Fitting a two-helix minibinder to a TetR family regulator

The surface this binder covers is almost all helix. It belongs to a TetR/AcrR family transcriptional regulator from Gordonia, and it mixes leucines, isoleucines and valines with charged glutamates and arginines. The binder, a 76-residue miniprotein, lays its second helix along this surface while its first helix makes contacts alongside. Every structure and outcome here comes from computation, and none is a laboratory measurement.

The target sequence is: MTSSRRTRRLSATDWVDAALALVTSDGAHAVTIARLCTTLKVTKGSFYWHFDDLDALREAMAVRWQTMNRQRVADLEALSELPPDERLAALSTMLVGDDHLTVERAIRSWARSNDEVAHTVRSIDEEIFAAVDATLRELQLSPRRARVLAGLLVYAGIGYIHGHEGLPRISAQDVQHTLPGLLSFTAGQPPTERDPDGSPDH

The binder starts as: MSKEEILKKAKKILEKALKEFKEQRKKVEKAIKSSSSSSGSSKKITKAIFKLYYYYRRFKFLLIIYLIVELILKSQ

Modelled complex:
Amino acid sequence: MTSSRRTRRLSATDWVDAALALVTSDGAHAVTIARLCTTLKVTKGSFYWHFDDLDALREAMAVRWQTMNRQRVADLEALSELPPDERLAALSTMLVGDDHLTVERAIRSWARSNDEVAHTVRSIDEEIFAAVDATLRELQLSPRRARVLAGLLVYAGIGYIHGHEGLPRISAQDVQHTLPGLLSFTAGQPPTERDPDGSPDH
Amino acid sequence: MSKEEILKKAKKILEKALKEFKEQRKKVEKAIKSSSSSSGSSKKITKAIFKLYYYYRRFKFLLIIYLIVELILKSQ
Repeated sequence: MTSSRRTRRLSATDWVDAALALVTSDGAHAVTIARLCTTLKVTKGSFYWHFDDLDALREAMAVRWQTMNRQRVADLEALSELPPDERLAALSTMLVGDDHLTVERAIRSWARSNDEVAHTVRSIDEEIFAAVDATLRELQLSPRRARVLAGLLVYAGIGYIHGHEGLPRISAQDVQHTLPGLLSFTAGQPPTERDPDGSPDH
Repeated sequence: MSKEEILKKAKKILEKALKEFKEQRKKVEKAIKSSSSSSGSSKKITKAIFKLYYYYRRFKFLLIIYLIVELILKSQ
């Protein structure tokens, strides 16, 4: 029942690599059995020879993604070696880059169809919020300001992952120009009770 | 705290986060290599990968915070 047109059988890795390429080009929701079969020019029976269902493929994709992620980590490490002027622009480019967002979207799409993954992602989001909040408080923001800024950073990031394709792109230049002004009233330790002409309150 | 003291503290926090991410990455790499002959460790590897995802995201946010603090100091 396999076509005589193929002289070599596809491996499980061939399916995983095709799925990752499809995520990169078209987004995580494009990964369907039908679409992969069309791309690879094979039948659905070929898919089920390697994977019990789409979740099995998604798990294999996650494994392969993590092992292939070494270059992305090296890119993040290199940011600290750039001159200060260039660091924010480079980080902004990485945060809004399509390939960076592809992994985030893929994981969240997986969570919509798998309850165990959904629970894991929710737990991670909670831990991230807590870690960001705790860090801001260690840096001397008040509990209220830390919670608000943590919320702004984490929730906006999640929203951007889902919504940015239908919205105007945020450039690295826009972030670099605007972000310090947006956060100056909630970050650091602004004067709270000072008169410009007078002594600090005691 | 002075702004310079805040920046130094933010940098130490960031360096610790990077170290913890690298340690978890090593654990995942080792687990993948040792599991090539065992199907029973698939759930353990998946859990380790999601833990690595947590450390990666945490490092990213802490880097953002560090760069925001640095930028505020530069803008004053």

Mutations are always in the binder, and each mutant is built from and compared with the incumbent, the best design so far.

What happens with Ile13Trp in the first helix and Tyr54Lys in the second? Predicted binding is far weaker, with no reliable placement on the target. Ile13 normally rests on the target's Thr135 and Glu138, and Tyr54 covers its Ile124, Glu127 and Ile128. Tryptophan may be too bulky, and lysine is a poor cover for isoleucines, but either could be responsible.

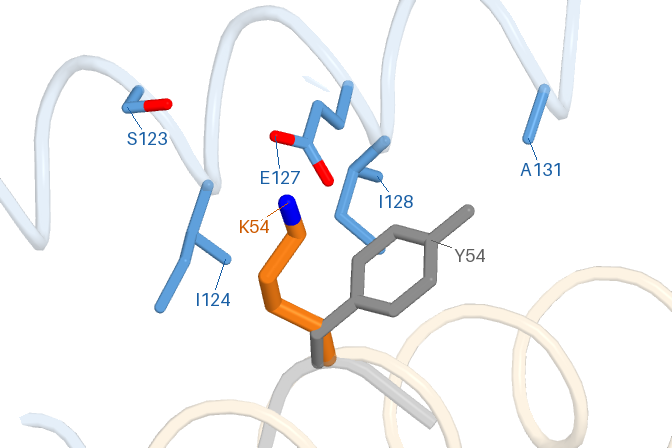
Tyr54Lys laid onto the incumbent's pose near target Ile124, Glu127 and Ile128, with the old side chain gray, the new one orange and target residues blue. Throughout, dashed lines are the polar contacts of just the one model drawn; the text counts only contacts that most of the models share.

How does Phe21Val with Ile65Asn fare? This mutant is much less likely to bind, by the model, which cannot settle on a pose. In the incumbent, Phe21 touches the target's Val73, and Ile65 sits against its Val132, Thr135 and Leu136. Valine shortens the reach of one position, while asparagine probably puts an amide where it has few hydrogen-bonding partners.

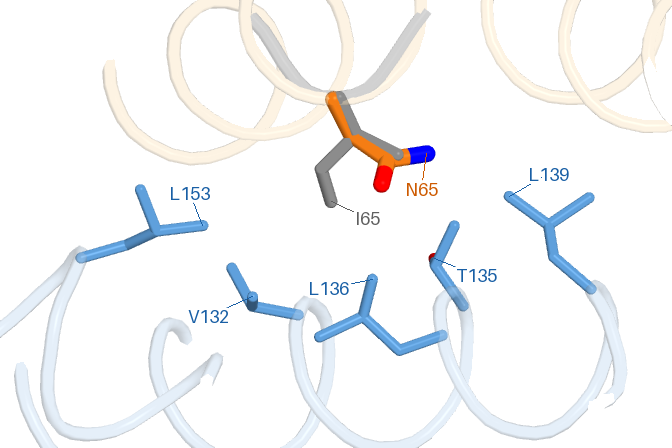
Ile65Asn laid onto the incumbent's pose beside target Val132, Thr135 and Leu136.

What about Met1Gln at the binder's tip, together with Ile49Leu? Predicted binding is about the same, so the incumbent stays. Gln1 gives up methionine's contact with the target's Gln140, and Leu49 keeps the target's Ala62 but lets go of Val63. Small gains elsewhere, including binder Lys60 reaching target Leu95, may offset those losses.

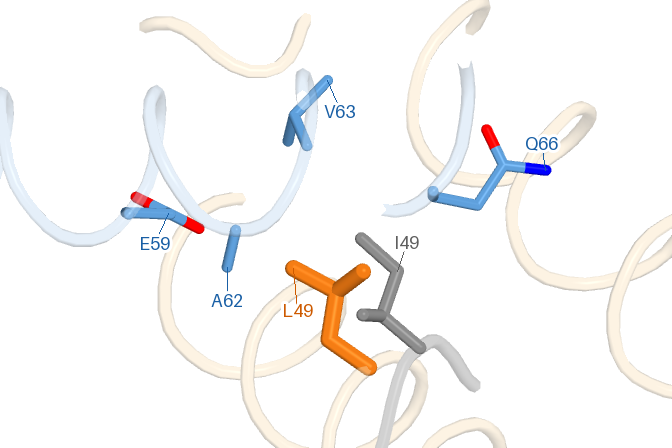
Ile49Leu near target Glu59, Ala62, Val63 and Gln66.

Where do Ala10Gln, Phe21Gln and Ile49Val take the design? They make a poorer predicted binder. Gln10 trades packing on the target's Leu139 for a hydrogen bond to Thr135, Gln21 adds one to Asn69 while staying on Val73, and Val49 swaps Val63 for Trp65. Binder Lys9 and Ile13 lose some packing too. The new hydrogen bonds may not repay the lost nonpolar contact, since polar groups must shed water to form them.

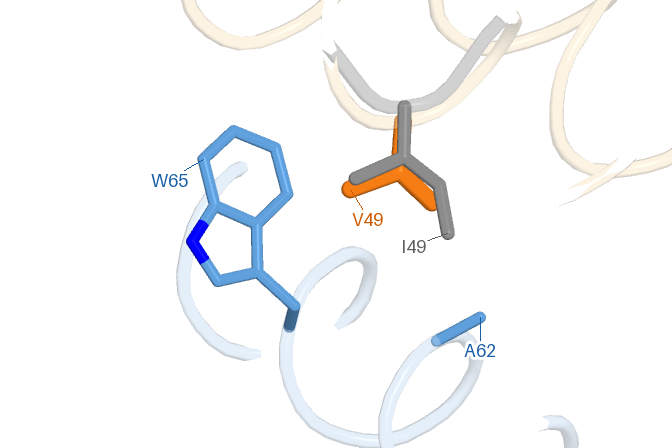
Ile49Val beside target Ala62 and Trp65, with the old binder laid onto the new pose.

And Ile49Phe paired with Tyr54Leu? Predicted binding is far weaker. Phe49 lies against the target's Ala62 and Trp65, while Leu54 keeps Ile124 but leaves Glu127 and Ile128 for Thr120 and Val121. In the first helix, binder Lys9 and Ala10 come off target Leu139. Both new residues are hydrophobic, which suggests that shape matters here as well as greasiness.

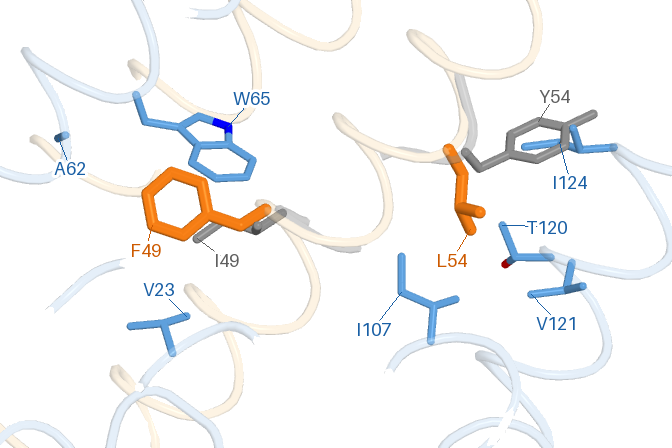
Tyr54Leu and Ile49Phe near target Ala62, Trp65, Thr120, Val121 and Ile124, with the old binder laid onto the new pose.

What comes of Thr46Tyr, Ile49Tyr and Arg58Ile, all in the second helix? The mutant is a much poorer predicted binder and has no dependable pose. Thr46 had a hydrogen bond to the target's Glu59, Ile49 fitted against Ala62 and Val63, and Arg58 lay on Ala131. Two large rings a helical turn apart could crowd the interface, though the loss of arginine cannot be ruled out.

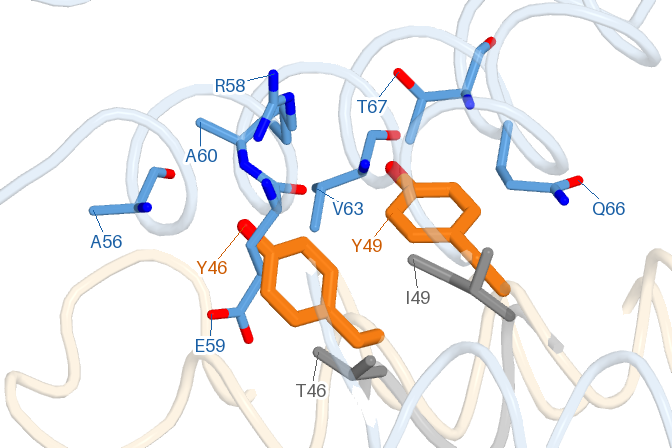
Ile49Tyr and Thr46Tyr laid onto the incumbent's pose near target Glu59, Val63 and Gln66.

What do Lys9Asn and Ile72Ser do, near opposite ends of the chain? The mutant is less likely to bind, by the model. Lys9 donated a hydrogen bond to the backbone of the target's Glu138 and lay along Leu139; the shorter asparagine loses the bond and only brushes the leucine. Position 72 goes from grazing target Ala187 to grazing Pro180, so the more visible loss is at position 9.

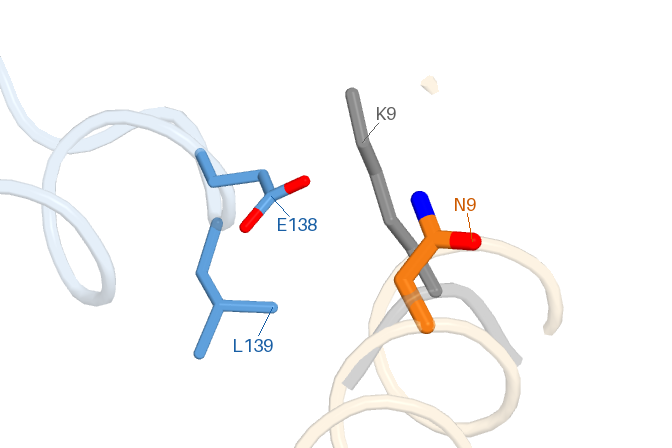
Lys9Asn beside target Glu138 and Leu139.

How do Ile32Val, Arg57Tyr and Leu63Pro play out? Predicted binding is far weaker, and the placement is uncertain. Ile32 had no lasting target contact and Leu63 only a faint one, but Arg57 formed a salt bridge with the target's Asp125 and rested on Ile128. Tyrosine cannot make that bridge, and proline, lacking a backbone NH, is likely to disrupt the second helix.

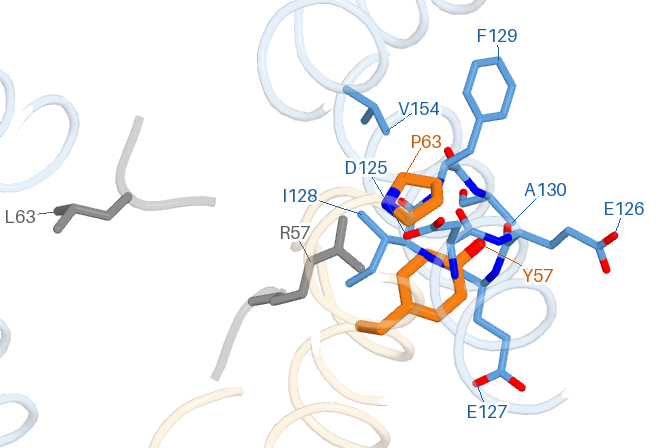
Arg57Tyr and Leu63Pro laid onto the incumbent's pose, with target Asp125, Ile128 and Val154 among the residues drawn.

What is the effect of Leu52Phe with Lys60Glu? The result is a far poorer predicted binder. Phe52 gains packing on the target's Asn69, where leucine only skimmed Gln66. Lys60, however, had a hydrogen bond to target His100 and a salt bridge to Glu104. Glu60 loses both and, though it touches Leu95, puts a negative charge beside Glu104. Repulsion is the likeliest explanation.

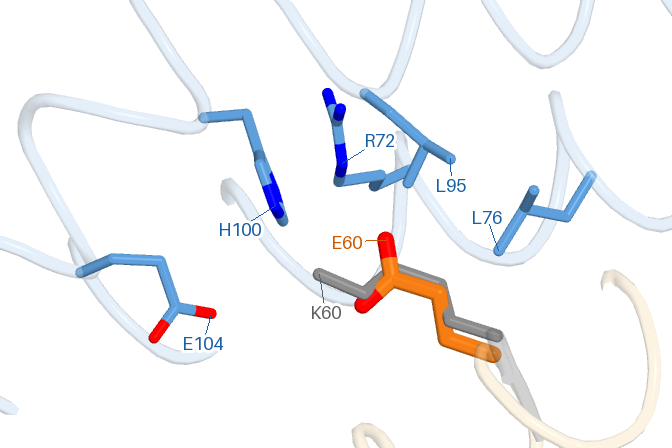
Lys60Glu near target Leu76, Leu95, His100 and Glu104.

What if Arg57Tyr comes with Ser42Asn instead? By the model, this mutant is far less likely to bind, and no convincing pose emerges. Ser42 scarcely reached the target's Glu59, so there was little contact to lose there. With no proline involved this time, suspicion falls more heavily on removing Arg57's bridge to target Asp125.

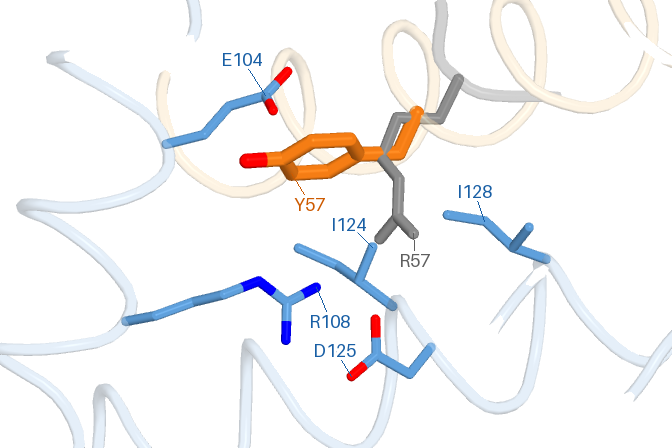
Arg57Tyr near target Glu104, Arg108, Asp125 and Ile128.

How does the design respond to Lys9Tyr, Ile32Tyr and Val69Tyr? Predicted binding is much weaker, without a trustworthy pose. Lys9's hydrogen bond to the backbone of target Glu138 is at stake again, whereas Ile32 made no regular contact and Val69 only grazed target Leu139. The rings might clash or disturb the binder's own fold, but the contacts cannot say.

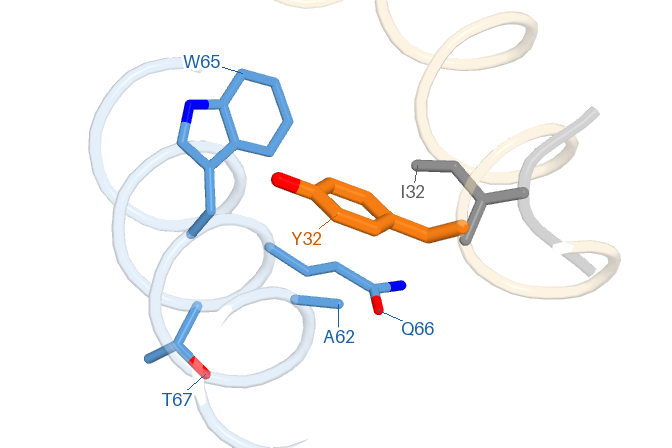
Ile32Tyr near target Ala62, Trp65, Gln66 and Thr67.

What follows from Ser42Lys and Leu63Thr in the second helix? This is a better predicted binder, and it becomes the incumbent with both mutations. Lys42 has no consistent target contact, and Thr63 lightly touches the target's Leu79, where leucine brushed both Leu76 and Leu79. Binder Val28 now meets target Gln66. These modest changes do not really explain the gain.

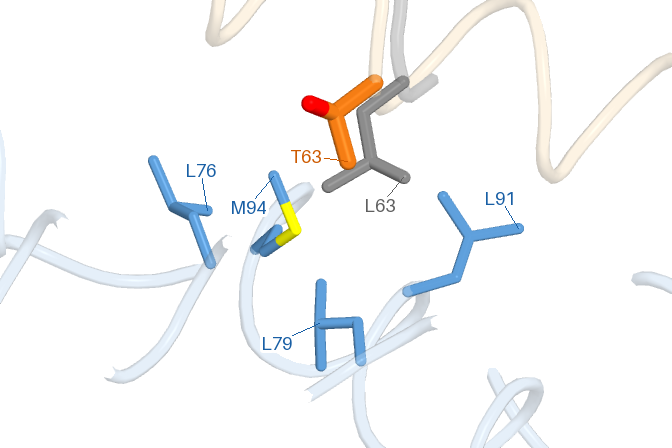
Leu63Thr near target Leu76, Leu79, Leu91 and Met94.

What do Lys22Tyr and Arg57His bring? Predicted binding is far weaker. Tyr22 touches the target's Val73, but replaces a salt bridge to Glu77 with a hydrogen bond. Arg57, which in this incumbent bridges target Glu104 and Asp125, becomes a histidine that hydrogen-bonds to Glu104, stays on Ile128 and loses Asp125. Both sites exchange a charge pair for a largely neutral contact, a plausible source of the drop.

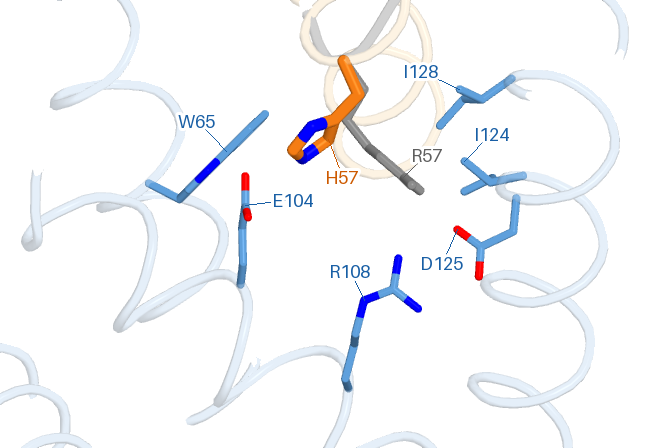
Arg57His near target Glu104, Arg108, Asp125 and Ile128.

How about Lys60Asp combined with Ile72Tyr? The mutant is less likely to bind, by the model. Lys60 only grazes the target's His100 in this incumbent, and Asp60 holds no contact. Position 72 goes from packing on target Leu183 to skimming Ser184. The pose moves, separating binder Leu18 from target Glu77 and binder Leu67 from target Arg87. An acid may again be unwelcome at position 60, although the tyrosine could contribute.

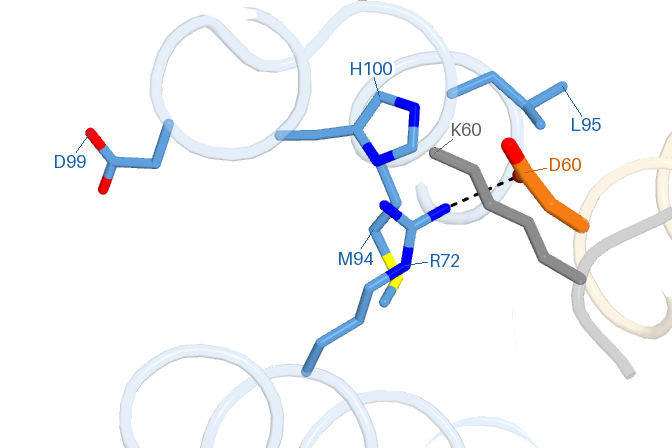
Lys60Asp near target Arg72, Leu95, Asp99 and His100.

And if Ile72Tyr is joined by Leu67Ile and Ile68Leu? Predicted binding is stronger, and all three mutations pass into the new incumbent. Ile67 keeps the target's Arg87 and Leu91 and adds Leu88, Leu68 extends from Leu183 to Leu179, and Tyr72 lies on Leu183 and Ser184. Far away, binder Lys42 forms a salt bridge with target Glu59. The helix end seems to fit these leucines more fully, though no single mutation can claim the credit. Tyr72 is evidently acceptable here, which points toward Asp60 in the previous mutant.

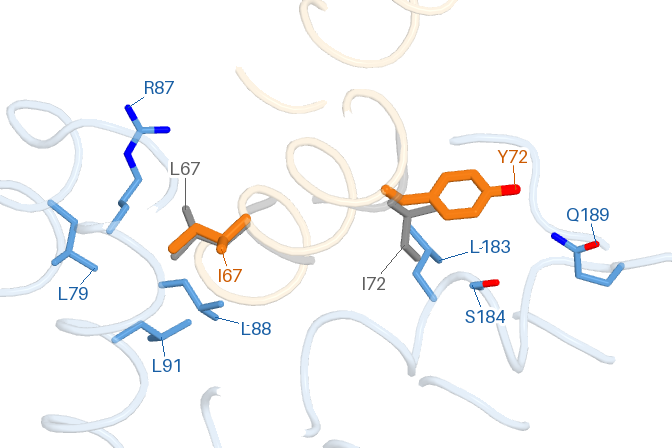
Leu67Ile and Ile72Tyr near target Arg87, Leu88, Leu91, Leu183 and Ser184.

What happens with Arg57Gln and Glu70Leu? They give a much poorer predicted binder. Gln57 hydrogen-bonds to the target's Glu104 and stays on Ile128, but the bridge to Asp125 is gone. Leu70 gives up glutamate's contact with target Pro84 and its bridge to Arg87, and hardly reaches Leu88. The binder shifts and Lys42 loses target Glu59, suggesting that these charge pairs help hold the helix in register.

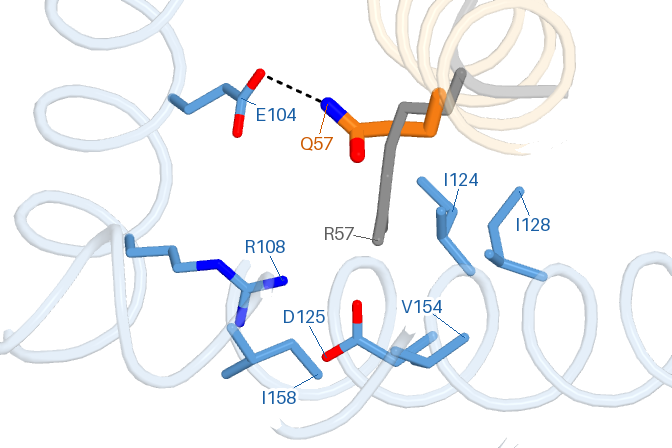
Arg57Gln near target Glu104, Arg108, Asp125 and Ile128.

How do Ile6Phe, Ile65Met and Tyr72Glu turn out? The mutant is far less likely to bind, by the model, which finds no secure pose. Ile6 only brushed the target's Leu139, while Ile65 sat on Leu136 and Tyr72 on Leu183 and Ser184. Flexible methionine may fit less well than branched isoleucine, and glutamate is an unpromising partner for leucine, but their effects cannot be separated.

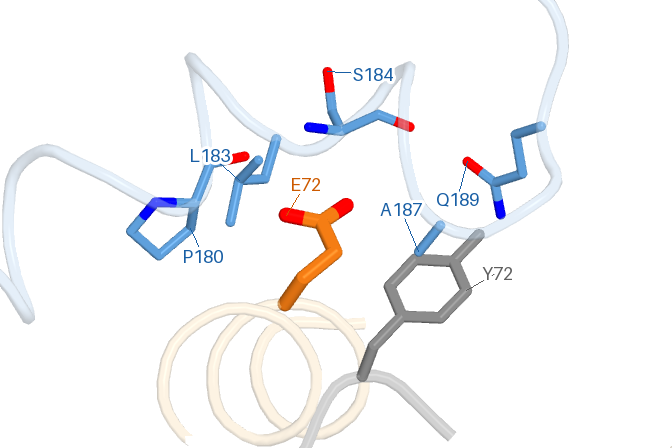
Tyr72Glu near target Pro180, Leu183, Ser184 and Ala187.

The best design overall carries Ser42Lys, Leu63Thr, Leu67Ile, Ile68Leu and Ile72Tyr. Its predicted binding is far stronger than that of the starting design, and its interface is modelled with confidence.

Its sequence is: MSKEEILKKAKKILEKALKEFKEQRKKVEKAIKSSSSSSGSKKKITKAIFKLYYYYRRFKFLTIIYILVELYLKSQ

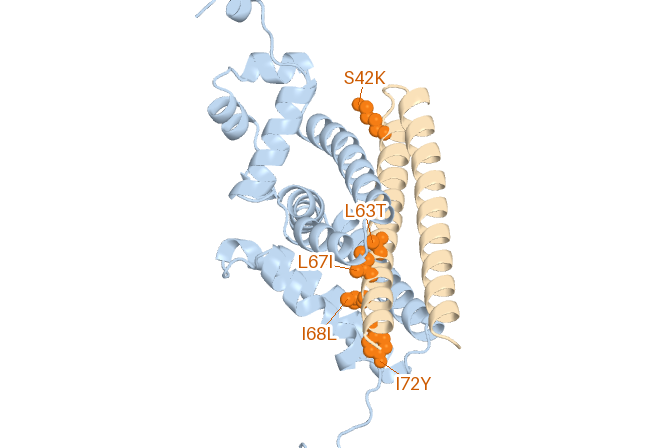
The whole final complex, with the target pale blue, the binder pale orange and the side chains that differ from the start as orange spheres.

On this target, the predictions favor an unbroken second helix, aromatic in its middle and mostly aliphatic toward its end. Binder Phe50, Tyr53 and Phe61, never mutated, cover target residues including Trp65, Ile107 and Val154, and Tyr54 lies over Ile124 and Ile128. Isoleucine suits position 65, and Ile67, Leu68 and Tyr72 together suit the target's Leu88, Leu91, Leu179 and Leu183. Position 49 seems to want a medium-sized aliphatic side chain. In the first helix, the favored design keeps Lys9, Ala10 and Ile13 against the target's Thr135 to Leu139 stretch, and Phe21 on Val73.

Around that packing, the predictions favor complementary charges: binder Arg57 with target Asp125, Lys60 with Glu104, Lys22 with Glu77, and Glu70 with Arg87. Every mutant lacking Arg57 is a far poorer predicted binder. Because mutations always come in groups, the warnings are inferences, but the things to avoid appear to be acids at position 60, neutral replacements for those salt bridges, large rings at position 49, polar groups against hydrophobic patches, and proline in the second helix.